# Substitutions in a minibinder directed at a terminase

## The target and its site

The target is a terminase from Betaproteobacteria, possibly a single domain of the full protein. The binder is a helical minibinder of 74 residues.

Target sequence: MSRPHSPARAHFERATAEHRAATTTPADRVNANAYELMLLKLAEDKRGLSSIQSIERRAEAKRALLPSYAPWVAGALANESGVQDDVLITVMVWSIDTGDLDTALNIAAYAIEHKLVMPDQYKRQTGCLIAEEVAEFALKAAEITPEITSKLWIVNDLTANEDMPDEVRAKLLKAIGYGLAGGESIDDKRAALDHLKRALALHEKVGVKKDIEKLEREIKNLADDAGAAGAGG

Starting binder sequence: SSSASALSAEDRDRDPDELARDLQRLARDSDDADSLEAVEERIREALASPGMSDESRRALAQAVLEVRRRRRQQ

Co-folded model of the target and the binder:
């Protein structure tokens, strides 16, 4: 499709052409010009980010930039046009990187519904990227909190019918499993065990075998303690 | 968060699976922007609750996505 001199330039030219093809009225032409300006802003901001090597410092820089995109995101989601929007998709990715999962999932739901595609540089289908990036965010967190776990459930439902490599699906199941295992409820720990076993079945090398064994012992101890407390009471 | 909790004290005392079923019904029955916003906030908080079954969590995850979709169409 594209005939790039460079991947970034080819992507910009293709995205602009696709957006213009969707516009047919004076109001649509004004929106097309605004989109082109947003793409130029995005390119400038990406250049600034490319000089930052630290993942943490780059996330801070993204966090500082994101408010300047908020009006575009709000307008795109409210308009529901469904046209390809690389600004919107990039903001989705940056929102995950910065931990704003509410904004990320709001955009992700729109992107899945309207079948928006990832820019070529990401080299992943949209559903796969959402699942993997949110799972990785959770797995890198110091703690997978109940709030993060609730977002993982939303990602799981949102991507349930999306195609992705088994190792990506396994990573999402692993993240959910660890989130559930961190609670005190024996029922949550049993659900955690189920999720970790499903992750292992999909991807042998997902890295959960020792955690499964540990969790099985923990559940057994909790069940034994509950039985002893019931006998005493 | 700086906002007030969306779940009442009565909500927190209930069986989480029963709460989930009631929130699904409320989401289905909500038609205006204010009620959709209120139920979305309650569903998000309920999803973070301990002890909810996987089936209830999946149903609430689906419900919140549908509520968000309907809010975009407001």
């Amino acid at each position: 499709m594209s005939r790039p001199h460079s991947p970034a330039r080819a992507h910009f030219e293709r995205a602009t052409a696709e957006h213009r093809a969707a516009t047919t009225t004076p109001a649509d032409r004004v929106n097309a010009n605004a989109y082109e300006l947003m793409l130029l802003k995005l390119a400038e901001d990406k250049r600034g980010l490319s000089s930052i090597q630290s993942i943490e410092r780059r996330a801070e820089a993204k966090r500082a930039l994101l408010p300047s995109y908020a009006p575009w995101v709000a307008g795109a989601l409210a308009n529901e046009s469904g046209v390809q929007d690389d600004v919107l998709i990039t903001v989705m990715v940056w929102s995950i990187d910065t931990g704003d999962l509410d904004t990320a999932l709001n955009i992700a739901a729109y992107a899945i519904e309207h079948k928006l595609v990832m820019p070529d540089q990401y080299k992943r289908q949209t559903g796969c990227l959402i699942a993997e990036e949110v799972a990785e965010f959770a797995l890198k967190a110091a703690e997978i909190t109940p709030e993060i776990t609730s977002k993982l459930w939303i990602v799981n439902d949102l991507t349930a019918n999306e195609d992705m490599p088994d190792e990506v699906r396994a990573k999402l199941l692993k993240a959910i499993g660890y989130g559930l295992a961190g609670g005190e409820s024996i029922d949550d720990k049993r659900a955690a065990l189920d999720h970790l076993k499903r992750a292992l079945a999909l991807h042998e090398k997902v890295g959960v075998k020792k955690d499964i064994e540990k969790l099985e012992r923990e559940i057994k101890n909790l069940a034994d303690d509950a039985g002893a407390a019931g006998a005493g009471g | 968060s700086s906002s007030a909790s969306a779940l009442s004290a009565e909500d927190r005392d209930r069986d989480p699976d029963e709460l989930a079923r009631d929130l699904q019904r409320l989401a289905r029955d909500s038609d205006d922007a204010d009620s959709l916003e209120a139920v979305e906030e309650r569903i998000r908080e309920a999803l973070a609750s301990p002890g909810m079954s996987d089936e209830s969590r999946r149903a609430l995850a689906q419900a919140v996505l549908e509520v968000r979709r309907r809010r975009r169409q407001q």

The site is mostly helical. It includes the target's hydrophobic Pro146, Trp153, Ile154 and Leu158, along with the acidic Glu80, Asp102, Glu113 and Asp188. The binder meets it with helices 3 and 4 and the loop between them. All structures and binding outcomes here are computed, not measured.

## Ala48→Leu/Arg57→Ala

In the starting binder, Ala48 of helix 3 rests on the target's Pro146, while Arg57 of helix 4 lies against Trp153 and forms a salt bridge with Asp188. With Ala48→Leu/Arg57→Ala, the predicted affinity falls steeply. No reliable bound arrangement emerges, and this variant cannot separate the effect of added bulk from that of the removed arginine.

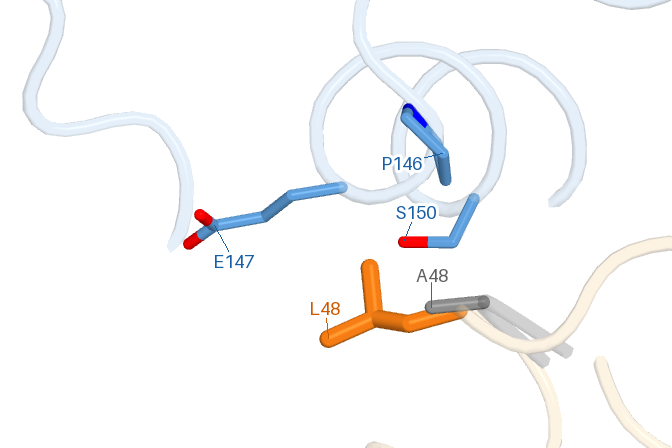
Ala48→Leu, laid onto the earlier design's pose near Pro146, Glu147 and Ser150, with the old side chain gray, the new one orange and target residues blue. Here and below, any dashes link polar atoms that lie close in one sampled model; only those that persist from model to model count as bonds in the text.

## Ala48→Gly

Here the binder loses the methyl group that touches the target's Pro146. The variant is predicted to bind far less tightly than the starting design, and its placement is uncertain. Glycine probably costs both the contact and some helix stability.

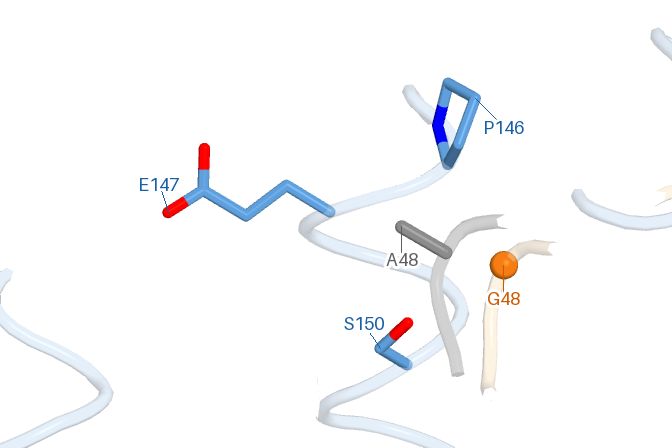
Ala48→Gly beside the target's Pro146, Glu147 and Ser150.

## Leu47→Ile

The binder's Leu47, in helix 3, sits against the target's Ser150 and Ile154. Once Leu47→Ile is made, the modelled interaction is greatly strengthened, and this becomes the best design so far. Isoleucine keeps those partners and also reaches Trp153, while the binder's Arg44 gains a backbone hydrogen bond with Ser150. The two isomers are equally large, so a better fit of shape is the likely cause.

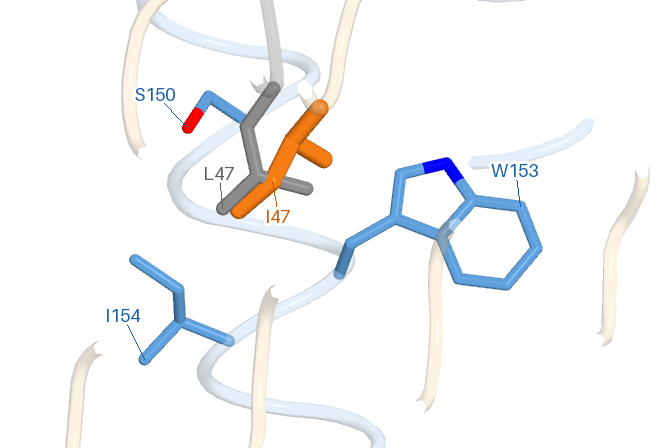
Leu47→Ile with the target's Ser150, Trp153 and Ile154.

## Asp54→Ile

Asp54, at the start of binder helix 4, contacts the target's Trp153 and lies near the like charge of Asp194. The Asp54→Ile variant is expected to bind much less avidly than the best design so far. Isoleucine touches Trp153 and Ala191, and the binder's Gln62 gains a hydrogen bond to Asp157, but its Arg58 leaves Trp153. That shift may outweigh any relief of charge repulsion.

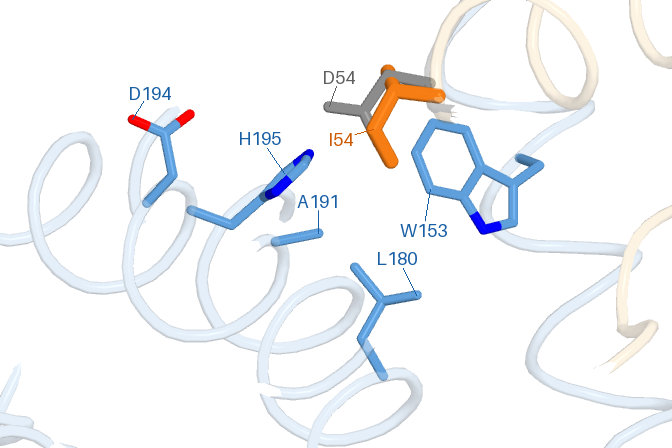
Asp54→Ile among the target's Trp153, Leu180, Ala191, Asp194 and His195.

## Asp54→Gly

This substitution deletes the same side chain from beside the target's Trp153. With Asp54→Gly, the computed affinity drops sharply. Glycine only grazes the tryptophan. Since both larger hydrophobic and smaller replacements fare badly, aspartate may have a structural role, perhaps stabilizing the first turn of its helix with its negative charge.

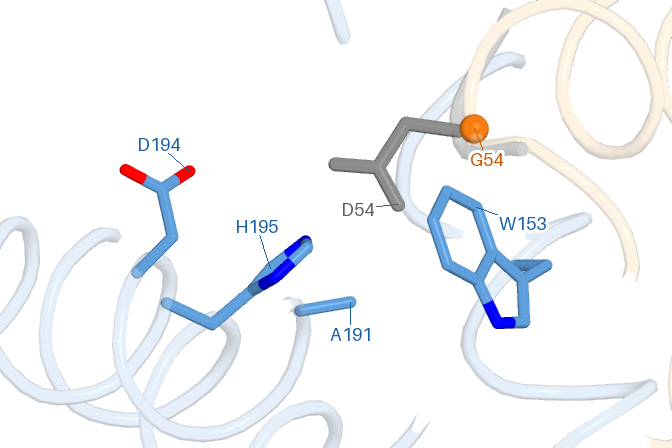
Asp54→Gly near the target's Trp153, Ala191, Asp194 and His195.

## Arg44→Ser/Val64→Lys

Arg44 of binder helix 3 pairs with the target's Asp102, makes the backbone hydrogen bond with Ser150 and lies near the positive Lys151. Val64 of helix 4 leans on Ile154. The variant is predicted to bind far less tightly than the best design so far, with no dependable pose. Placing a charge against hydrophobic Ile154 is a plausible cause, though the shortened residue 44 may contribute.

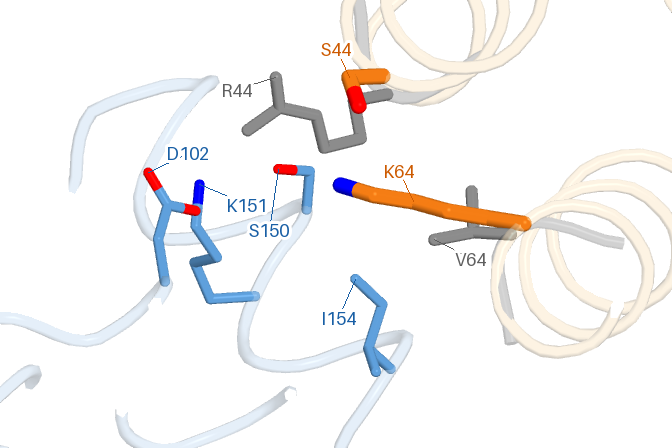
Arg44→Ser/Val64→Lys with the target's Asp102, Ser150, Lys151 and Ile154.

## Leu65→Gln/Arg72→Ile

In binder helix 4, Leu65 covers the target's Ile154 and Leu158, and Arg72 touches Leu77 while forming salt bridges with Glu80 and Glu113. Once Leu65→Gln/Arg72→Ile is made, the modelled interaction is severely undermined. Gln65 keeps the same neighbours, Ile72 touches Leu77 and Ala78, and the binder's Gln73 gains a hydrogen bond to Glu80. Either the lost salt bridges or a polar amide on a hydrophobic patch could be responsible.

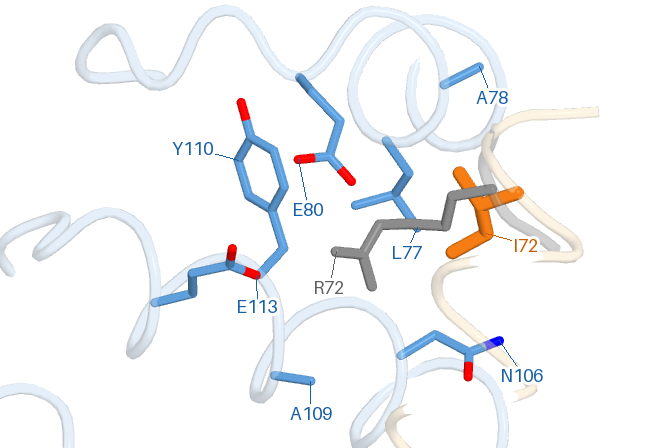
Arg72→Ile near the target's Leu77, Ala78, Glu80, Tyr110 and Glu113.

## Arg57→His

The binder's Arg57 spans the target's Trp153 and Asp188. The Arg57→His variant is expected to bind much less avidly than the best design so far, and it cannot be placed with confidence. Histidine is shorter and mostly neutral, so it probably cannot both lie along the ring and pair with the acid.

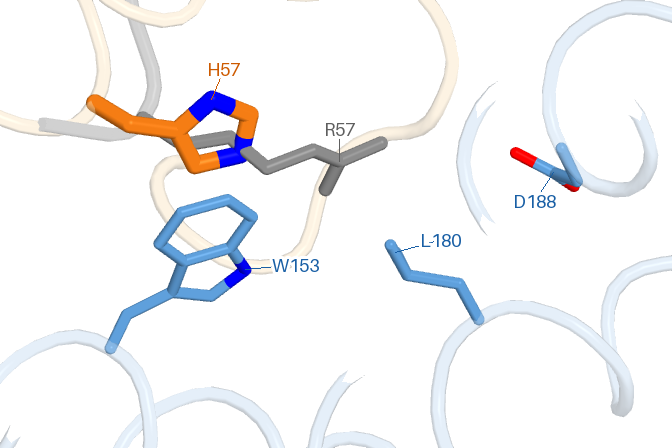
Arg57→His with the target's Trp153, Leu180 and Asp188.

## Ala48→Leu

The binder's Ala48, against the target's Pro146, is now enlarged on its own, in the design carrying Ile47. With Ala48→Leu, the predicted affinity falls a long way. Leucine touches Pro146 and Ser150, but the binder's Arg44 loses its bonds with Asp102 and Ser150, and Ile47 parts from Trp153. The bulk appears to lever helix 3 away. Taken with the glycine result, this suggests a space that suits a methyl group.

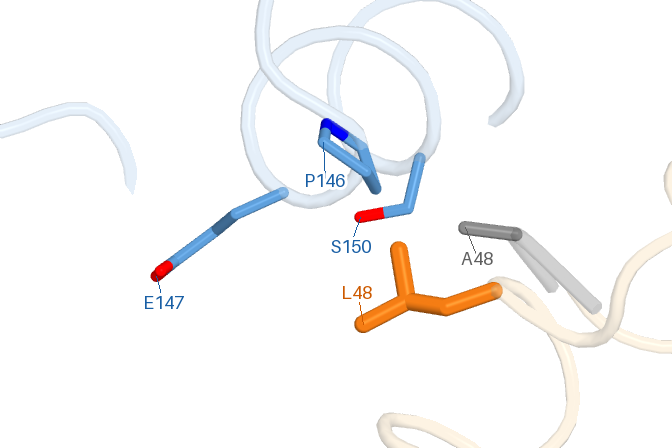
Ala48→Leu beside the target's Pro146, Glu147 and Ser150.

## Arg28→Ala/Arg44→Lys

Arg28, in binder helix 2, has no lasting contact with the target, whereas Arg44 engages Asp102 and Ser150 close to Lys151. This variant is predicted to bind more tightly and becomes the best design so far, with both substitutions carried forward. Ala28 also stays clear of the target. Lys44 retains the salt bridge and backbone hydrogen bond without the close approach to Lys151. Reduced repulsion may help, but neither substitution is tested alone.

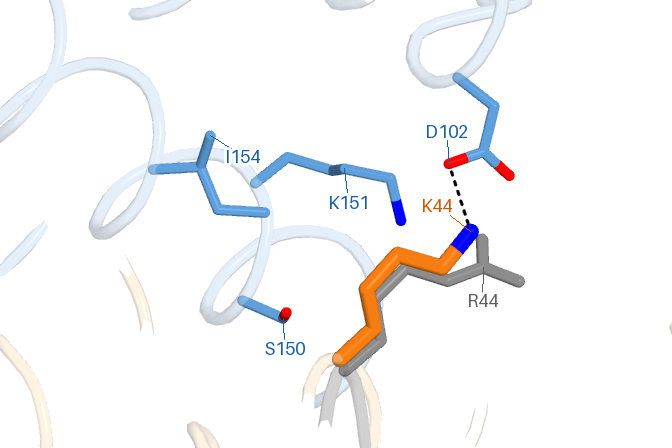
Arg44→Lys with the target's Asp102, Ser150, Lys151 and Ile154.

## Asp54→Asn/Arg69→Leu

The binder's Asp54 contacts the target's Trp153, and Arg69, further along helix 4, lies against Glu113. Once Asp54→Asn/Arg69→Leu is made, the computed interaction is badly weakened and no convincing complex forms. Asparagine keeps aspartate's shape without its charge, which would fit a role for that charge, but leucine beside an acid could equally be at fault.

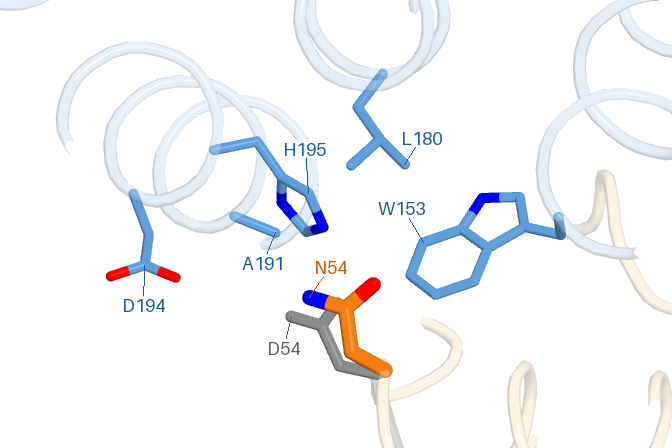
Asp54→Asn, laid onto the earlier design's pose near the target's Trp153, Ala191 and Asp194.

## Arg58→Glu

Arg58 of binder helix 4 rests on the target's Trp153. The Arg58→Glu variant is predicted to bind less avidly than the best design so far. Glutamate still touches the tryptophan, so the contacts do not explain the decline. A negative charge may simply be less welcome on this largely acidic surface.

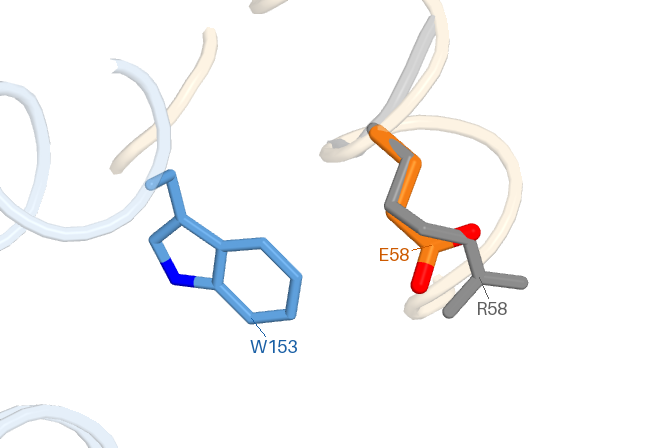
Arg58→Glu against the target's Trp153.

## Lys44→Gln

The binder's Lys44 holds the salt bridge to the target's Asp102 and the backbone hydrogen bond with Ser150. With Lys44→Gln, the predicted affinity stays about where it was, and lysine is retained. Glutamine gives up the salt bridge, keeps the Ser150 bond, hydrogen-bonds to Lys151 and touches Ile154. The new contacts seem to compensate, so a positive charge appears optional here.

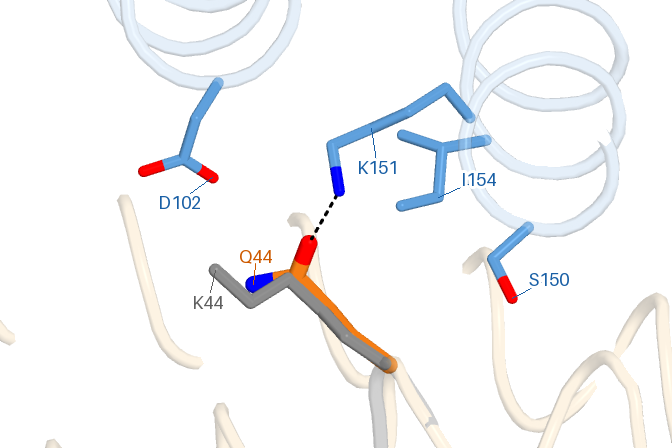
Lys44→Gln with the target's Asp102, Ser150, Lys151 and Ile154.

## Ile47→Ser

The binder's Ile47 nestles against the target's Ser150, Trp153 and Ile154. The serine variant is predicted to bind far less tightly than the best design so far. Ser47 merely brushes Ser150. Although the binder's Gln62 gains a hydrogen bond to Asp157, Lys44 loses its bond with Ser150 and Ala61 leaves Asp157. Hydrophobic bulk at position 47 probably seats the surrounding interface.

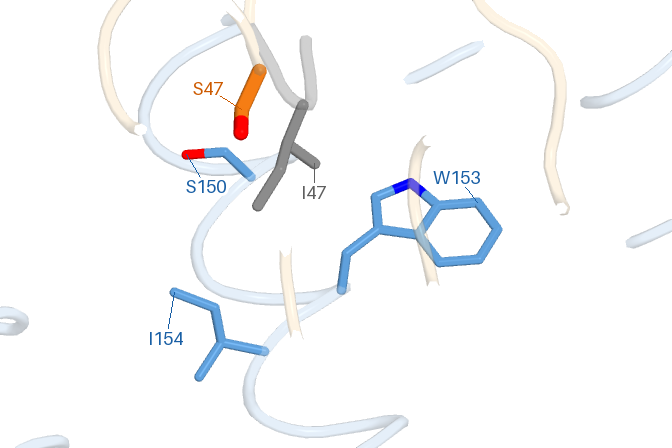
Ile47→Ser with the target's Ser150, Trp153 and Ile154.

## Gln74→Val

Gln74, the binder's C-terminal residue, makes no persistent contact with the target. Once Gln74→Val is made, the modelled interaction is essentially preserved, and the substitution is not kept. Valine is likewise unengaged, which probably explains the indifference.

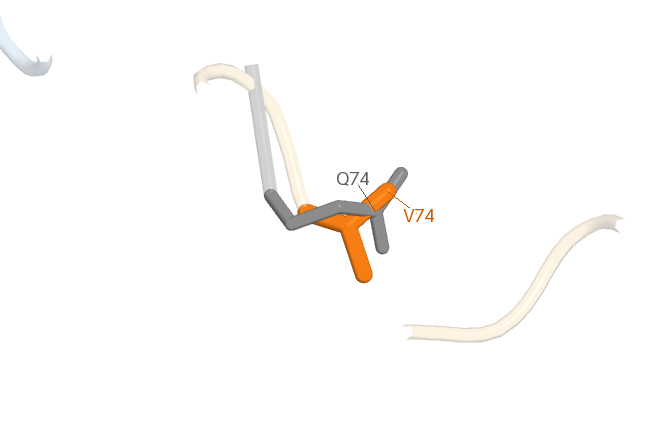
Gln74→Val, with no target residue close enough to be drawn.

## Arg68→Met

Arg68 of binder helix 4 forms a salt bridge with the target's Asp102, and both touches and hydrogen-bonds to Asn106. The Arg68→Met variant is predicted to bind more avidly, and it becomes the best design so far. Methionine gives up the polar bonds and lies against Leu105 and Asn106, while the binder's Ala61 loses a contact with Trp153. Covering Leu105 with a flexible nonpolar chain may be worth more than pairing with Asp102, which Lys44 already does.

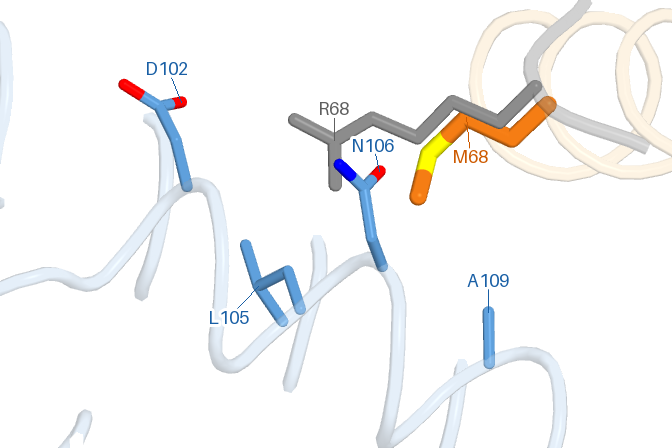
Arg68→Met with the target's Asp102, Leu105, Asn106 and Ala109.

## Arg69→Lys

The binder's Arg69 lies against the target's Glu113. With Arg69→Lys, the predicted affinity is about unchanged, and arginine stays. Lysine keeps the contact and adds a salt bridge to Glu113, which may be too exposed to solvent to add much.

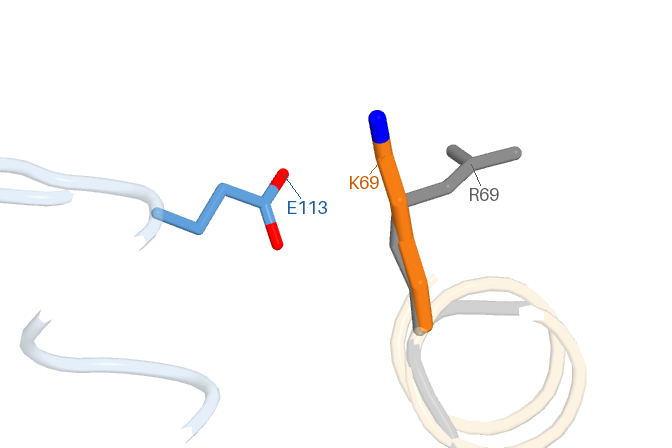
Arg69→Lys beside the target's Glu113.

## What the target wants from a binder

The best design overall carries Arg28→Ala/Arg44→Lys/Leu47→Ile/Arg68→Met. It has a confidently modelled interface and is predicted to bind far more tightly than the starting design.

Final binder sequence: SSSASALSAEDRDRDPDELARDLQRLAADSDDADSLEAVEERIKEAIASPGMSDESRRALAQAVLEVMRRRRQQ

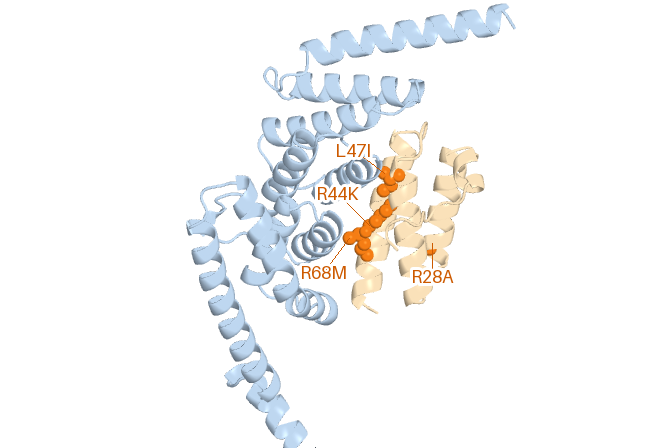
The whole final complex, with the target pale blue, the binder pale orange and the side chains that differ from the start as orange spheres.

The predictions favor a closely fitted hydrophobic centre over the target's Trp153 and Ile154. Binder position 47 does best with isoleucine, position 48 with alanine against Pro146, and position 68 with methionine against Leu105. Val64 and Leu65 also cover the hydrophobic patch and are probably best left nonpolar, although each is changed only alongside another residue.

Around this centre, the predictions favor Arg57 reaching the target's Asp188, Asp54 and Arg58 beside Trp153, and, less certainly, Arg72 paired with Glu80 and Glu113. Position 44 accepts lysine or glutamine, and position 69 arginine or lysine. The changes to avoid are a small polar residue at 47, either leucine or glycine at 48, histidine at 57, an acid at 58, and removal of Asp54 merely because it lies near a like charge.